Client: The target is a bacterial DUF2470 domain-containing protein: MAKKTLHTWEIDEIVQHMNEDHEDSLLLYARHHGGHTDAIEATLIDISQEACTLCIKALEGIKSVTIRLKRPVSDIKEAERGMVEMHFDALQGESFKSLERDLNAND

The starting nanobody is: QVQLQESGGGLVEAGGSLRLSCLGSGLTDSIFEMGWFRQAPGKEREFVASILLWFGSTNYADSVKGRFTISRDNAKNTVYLQMSSLKPEDTAVYYCAGATGRYFDVWGQGTQVTVSS

Predicted complex (target, then binder):
């Protein structure tokens, strides 16, 4: 039978690795996917099959933000691919937003 | 720019073992996944194995599961393919590849592996 949810040890490993090595990615997730462009820090609190939860620090204070995953994840392999894809998607979105601002800077 | 360089190919007897290495240089921080592909004479290039570089998750083609192991050096952008229980059907040019985006878009020049019976 296929595994349908993350084990606690998998969640802990994902959370630890993302917070230790990928803080820049977490900030990108908060700003781009979460829409919190004023975020200055982000940490991963939890990941489930369909979402990850960030703790962010922004101008108005600290809050929890839930970001839906593009595809359900049931193990570390699927979570890794999802996290990498979210990083890549945020970089492409940031490029388009910068271009749109330049085009709209007239007047 | 990222560059990939394979090494470790050669002639080996059936049932034997061989380790391929792939050294990445240049802007290697932009690589999210590294992998091995192979192309035998008269056949299309086929996927062999890959490793995601954030957590180290691996993928294998069914034809090599249990015989080949992909791994990485934590200190370098170096990826290895340990090949065991080699068969004449594994004879091919083996290519290292890297993904800087959605597809494998950086390729090495290839290294020949020949498995004699």
């Amino acid at each position: 039978m296929a595994k349908k949810t993350l084990h606690t040890w998998e969640i802990d490993e994902i959370v630890q690795h993302m917070n230790e090595d990928h803080e820049d990615s977490l900030l990108l997730y908060a700003r781009h996917h979460g829409g919190h462009t004023d975020a200055i820090e982000a940490t991963l609190i939890d990941i489930s099959q369909e979402a990850c939860t960030l703790c962010i620090k922004a101008l108005e204070g600290i809050k929890s933000v839930t970001i839906r995953l593009k595809r359900p994840v049931s193990d570390i392999k699927e979570a890794e691919r999802g996290m990498v894809e979210m990083h890549f998607d945020a970089l492409q979105g940031e490029s388009f937003k910068s271009l749109e601002r330049d085009l709209n800077a007239n007047d | 720019q990222v560059q990939l360089q394979e090494s470790g190919g050669g002639l080996v007897e059936a049932g034997g073992s061989l380790r391929l290495s792939c050294l990445g240089s240049g802007l290697t921080d932009s690589i999210f996944e590294m992998g091995w592909f192979r192309q035998a004479p008269g056949k299309e290039r086929e996927f062999v194995a890959s490793i995601l570089l954030w957590f180290g998750s691996t993928n294998y083609a069914d034809s090599v599961k249990g015989r080949f192991t992909i791994s990485r050096d934590n200190a370098k952008n170096t990826v290895y393919l340990q090949m065991s229980s080699l068969k004449p059907e594994d004879t091919a040019v083996y290519y290292c590849a890297g993904a800087t985006g959605r597809y494998f878009d950086v390729w090495g020049q290839g290294t020949q592996v020949t498995v004699s019976s």

Consultant: Every structure and outcome here is a computed prediction, not a laboratory measurement.

Client: With each chain numbered sequentially, what does the nanobody replacement p.Trp54Leu do?

Consultant: The modelled interface deteriorates sharply. In the template, meaning the best design so far, Trp54 of the CDR2 loop packs against the target's Met18, His22, Glu80, Met83, Val84 and His87, and makes backbone hydrogen bonds with His17 and Glu80. Leucine leaves no reliable placement for the binder. It is hydrophobic too, but probably too small to span that surface.

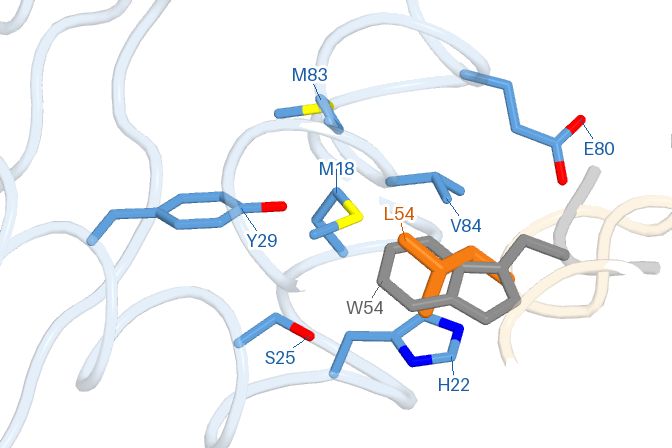
The p.Trp54Leu site, with the old side chain gray, the new one orange and target residues, including Met18, His22 and Val84, blue. Here and below, any dashes link polar atoms that lie close in one sampled model; the text follows the consensus of the predictions, so the two can differ.

Client: And p.Trp54Phe?

Consultant: Here the modelled interface deteriorates plainly, though less severely. Phenylalanine keeps an aromatic face, yet the binding pose is again uncertain. A single ring may cover too little of the patch that tryptophan fills.

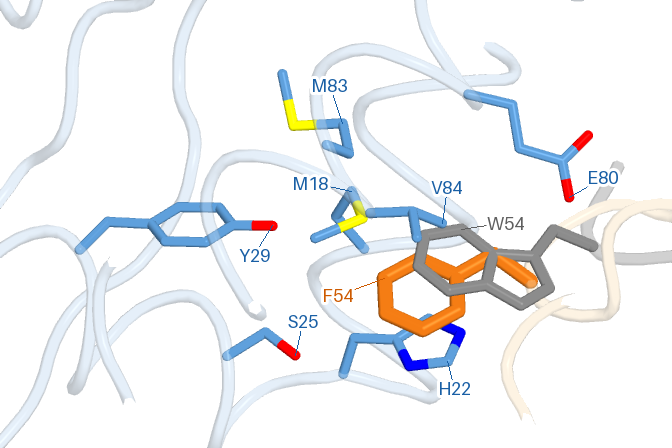
The p.Trp54Phe site with target Met18, His22, Met83 and Val84.

Client: What about p.Arg102Trp, in CDR3?

Consultant: That step makes the modelled interface deteriorate. Arg102 only grazes the target's Phe88, whereas tryptophan rests against its Arg71 and Glu85. However, the pose shifts, and the binder's Trp54 loses its backbone hydrogen bond to target His17. The new packing seems to come at the expense of the CDR2 fit.

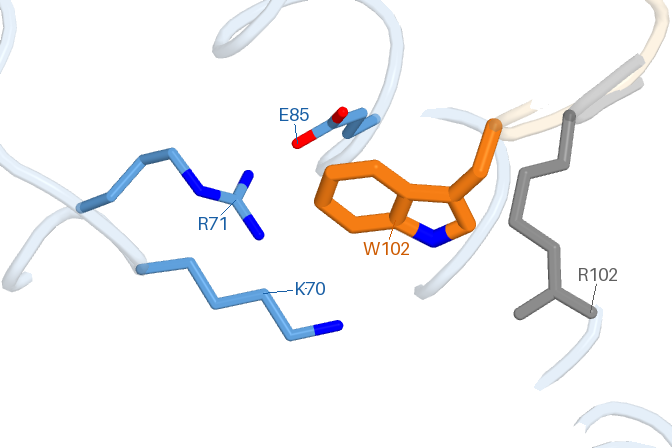
The p.Arg102Trp site with target Lys70, Arg71 and Glu85.

Client: How does p.Phe55Glu fare?

Consultant: There is a large deterioration in the modelled interface. Phe55, in CDR2, lies against the target's Ile14, His17, Met18, Ile76 and Glu80, with a backbone hydrogen bond to Glu80. The glutamate variant has no trustworthy pose. It would put a negative charge among largely nonpolar side chains and beside another acid, both likely costs.

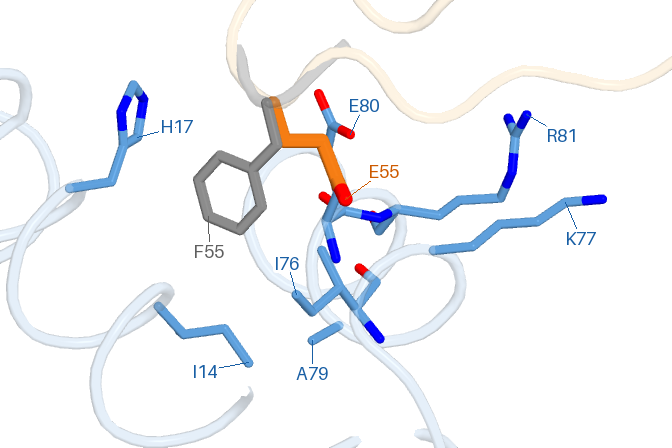
The p.Phe55Glu variant laid onto the template's pose, with target Ile14, His17, Ile76 and Glu80.

Client: What happens with p.Leu53Asp?

Consultant: The modelled interface deteriorates. Both leucine and aspartate at this CDR2 position just brush the target's Glu80, so the contacts don't explain it. Repulsion between the acids, or poorer support for the loop, is possible.

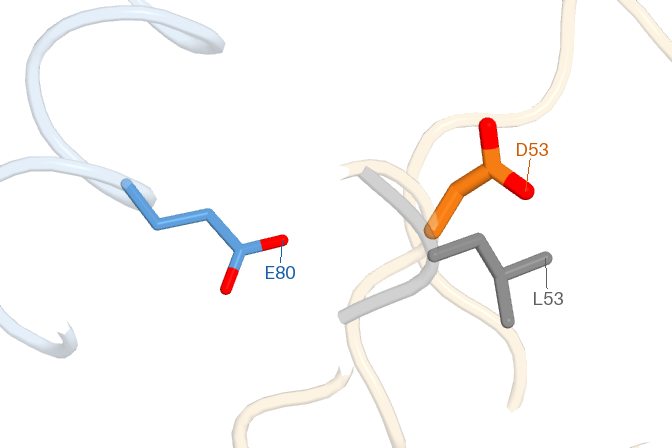
The p.Leu53Asp site with target Glu80.

Client: And p.Trp54Tyr?

Consultant: With tyrosine the modelled interface deteriorates greatly. Tryptophan's broad packing gives way to an uncertain pose. Tyrosine offers a ring and a hydrogen-bond donor, but in a different shape, and its hydroxyl may be poorly accommodated near the target's Met18, Met83 and Val84.

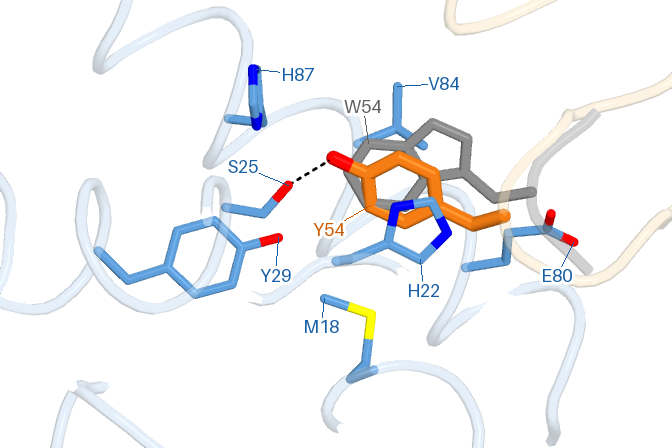
The p.Trp54Tyr site with target Met18, His22, Val84 and His87.

Client: What comes of p.Phe55His?

Consultant: A steep deterioration of the modelled interface follows, and the binder cannot be placed with confidence. Histidine is flat like phenylalanine, but smaller and more polar, which probably suits the target's Ile14, Met18 and Ile76 poorly.

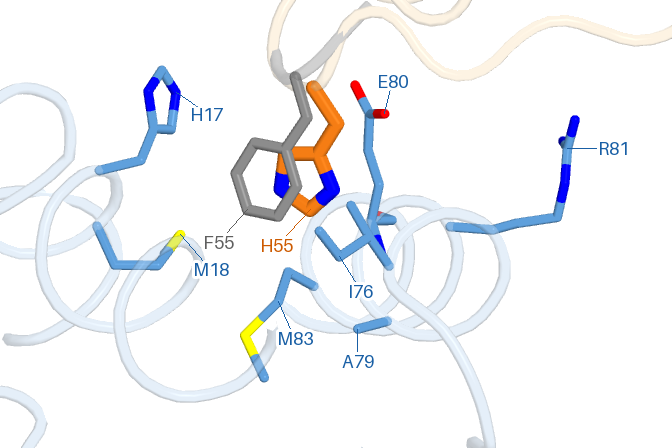
The p.Phe55His variant laid onto the template's pose, with target His17, Met18, Ile76 and Glu80.

Client: In CDR3, what does p.Gly101Arg do?

Consultant: The modelled interface is essentially unchanged, so the template stays. Glycine makes only glancing contact with the target's Phe88, and so does arginine. The long, charged side chain apparently finds neither a partner nor an obstacle.

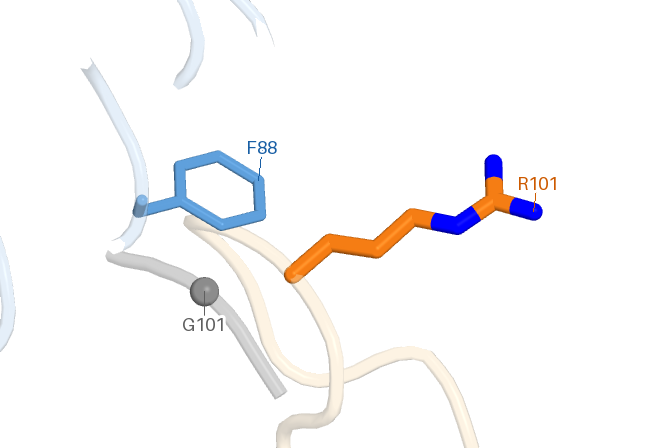
The p.Gly101Arg site with target Phe88.

Client: And p.Gly101Val?

Consultant: Valine leaves the modelled interface about level, and is not kept. It skims the target's Phe88 just as glycine does. Tolerance of both a charged and a branched hydrophobic residue suggests that this position contributes little.

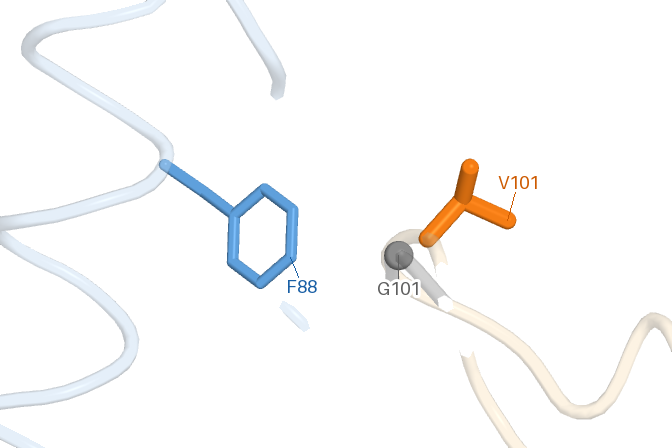
The p.Gly101Val site with target Phe88, the old binder laid onto the new pose.

Client: How about p.Phe55Tyr?

Consultant: The modelled interface deteriorates heavily. Only a hydroxyl is added, yet phenylalanine's well-defined packing is replaced by no dependable pose. The site around the target's Ile14, Met18 and Ile76 may lack room or a partner for that group. Together with glutamate and histidine, this suggests a dislike of polarity here.

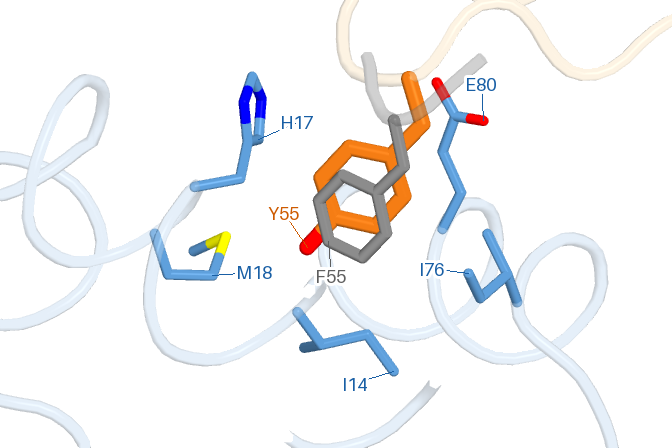
The p.Phe55Tyr site with target Ile14, His17, Met18, Ile76 and Glu80.

Client: What does p.Thr100Val bring?

Consultant: The modelled interface holds roughly steady, and the template is retained. Threonine and valine have similar shapes, and at this CDR3 position either one scarcely reaches the target's Phe88. Threonine's hydroxyl appears dispensable.

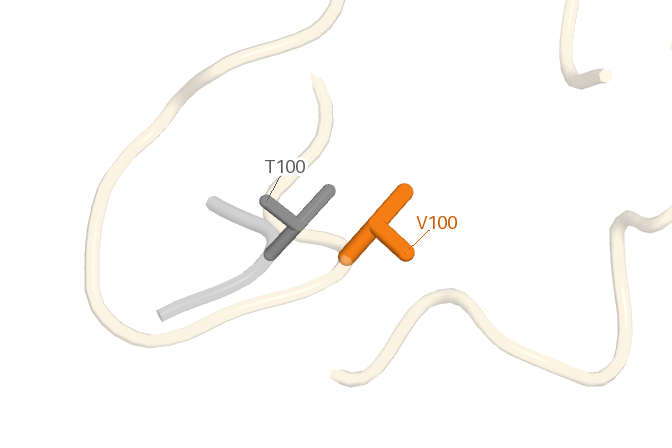
The p.Thr100Val site, with no target residue close enough to be drawn.

Client: And p.Thr100Trp?

Consultant: This replacement causes the modelled interface to deteriorate. Threonine's faint contact with target Phe88 goes, and tryptophan finds no consistent one of its own. The pose also moves, and Phe32 in the binder's CDR1 stops packing against target His87. Since valine is tolerated, bulk is the likely problem.

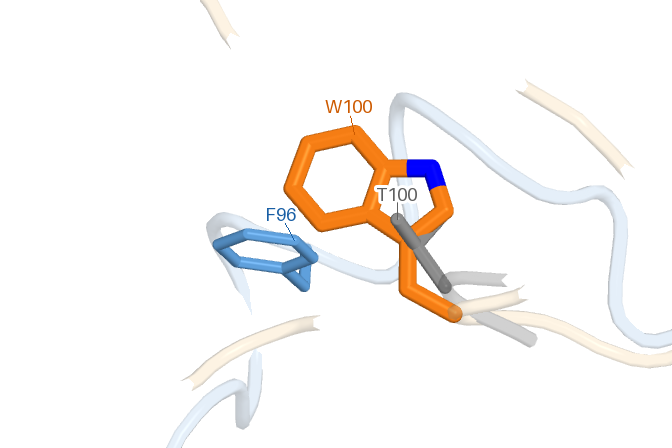
The p.Thr100Trp site with target Phe96, the old binder laid onto the new pose.

Client: What is the result of p.Trp54His?

Consultant: The deterioration of the modelled interface is severe, with no convincing pose. Histidine has a ring nitrogen, as tryptophan does, but far less nonpolar surface to lay across the target's Met18, Met83 and Val84. Leucine, phenylalanine and tyrosine also fall short, which points to a need for the full double ring.

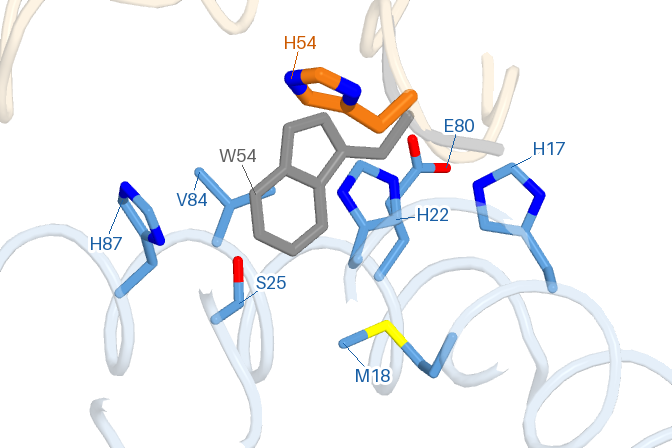
The p.Trp54His variant laid onto the template's pose, with target Met18, His22, Val84 and His87.

Client: How does p.Leu53Tyr turn out?

Consultant: The modelled interface improves, and this variant becomes the template. Tyrosine, like leucine, hardly meets the target's Glu80, but the binder's neighbouring Trp54 gains packing against target Ser25. The benefit may therefore be indirect: a large, uncharged ring could support the loop better than leucine or aspartate, helping to seat Trp54.

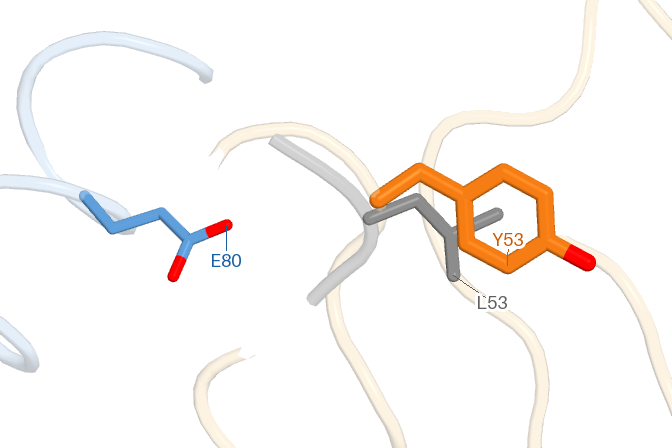
The p.Leu53Tyr site with target Glu80.

Client: On that template, what does p.Leu52Met do?

Consultant: It improves the modelled interface, and joins Tyr53 in the new template. At this CDR2 position, methionine packs against the target's Glu80 and Arg81 as leucine does, and its flexible, unbranched chain may follow their nonpolar stems more easily. Elsewhere, the binder's Asn59 loses a hydrogen bond to target Lys77, while its Arg102 is no longer close to the like-charged target Lys70. That relief may help, but the contacts don't settle the cause.

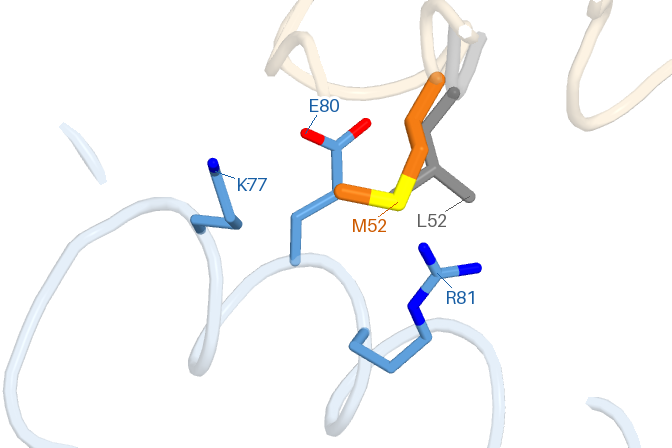
The p.Leu52Met site with target Lys77, Glu80 and Arg81.

Client: And p.Arg102Lys?

Consultant: The modelled interface deteriorates, so arginine stays. In the current template, Arg102 does much more than at the start: it packs against the target's Phe88, forms a salt bridge with Asp89 and hydrogen-bonds to Gln92. Lysine only just reaches target Glu85 and Asp89, and the binder's Phe32 loses its packing on target His87. Charge alone seems insufficient; arginine's flat, hydrogen-bonding tip can probably serve several partners at once.

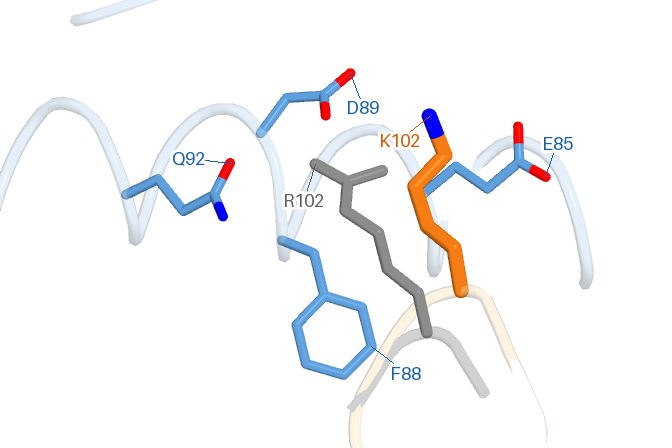
The p.Arg102Lys site with target Glu85, Phe88, Asp89 and Gln92.

Client: Which design is best overall?

Consultant: The one carrying p.Leu53Tyr and p.Leu52Met. Its modelled interface improves greatly on the starting one, and is predicted with confidence. Its sequence is: QVQLQESGGGLVEAGGSLRLSCLGSGLTDSIFEMGWFRQAPGKEREFVASIMYWFGSTNYADSVKGRFTISRDNAKNTVYLQMSSLKPEDTAVYYCAGATGRYFDVWGQGTQVTVSS

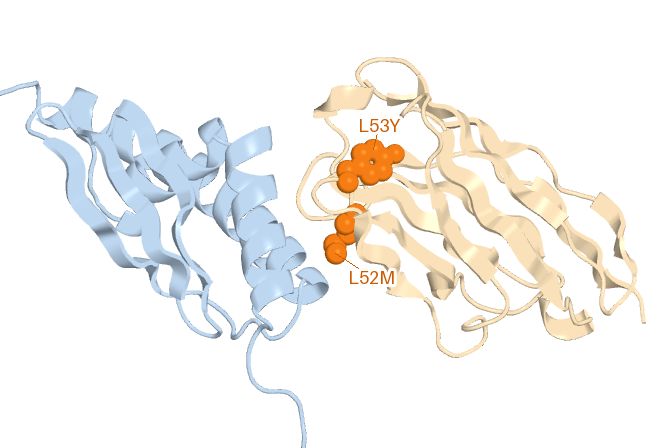
The whole final complex, target pale blue and binder pale orange, with the side chains changed by p.Leu52Met and p.Leu53Tyr as orange spheres.

Client: So what does this target want from a binder?

Consultant: The predictions favor a CDR2 loop that sets two aromatic side chains against the target's helices. Binder position 54 wants tryptophan, spanning target Met18, His22, Met83, Val84 and His87. Position 55 wants phenylalanine's nonpolar ring against Ile14, His17, Met18 and Ile76. Beside them, methionine at 52 and tyrosine at 53 each do better than leucine.

Target Glu80 is a hub, hydrogen-bonded by the binder's Trp54, Phe55 and Ser57, while Thr58 makes a backbone hydrogen bond with target Lys77. In CDR1, Phe32 packs against target His87 and Phe88, and Glu33 pairs with Arg81, though neither binder residue is varied in these steps. In CDR3, arginine is favored at 102, where it can engage target Phe88, Asp89 and Gln92.

Binder positions 100 and 101 tolerate some change without gain. The predictions argue against smaller side chains at 54, polar ones at 55, aspartate at 53, lysine at 102, and tryptophan at 100 or 102, where its bulk accompanies a shifted pose and lost contacts elsewhere.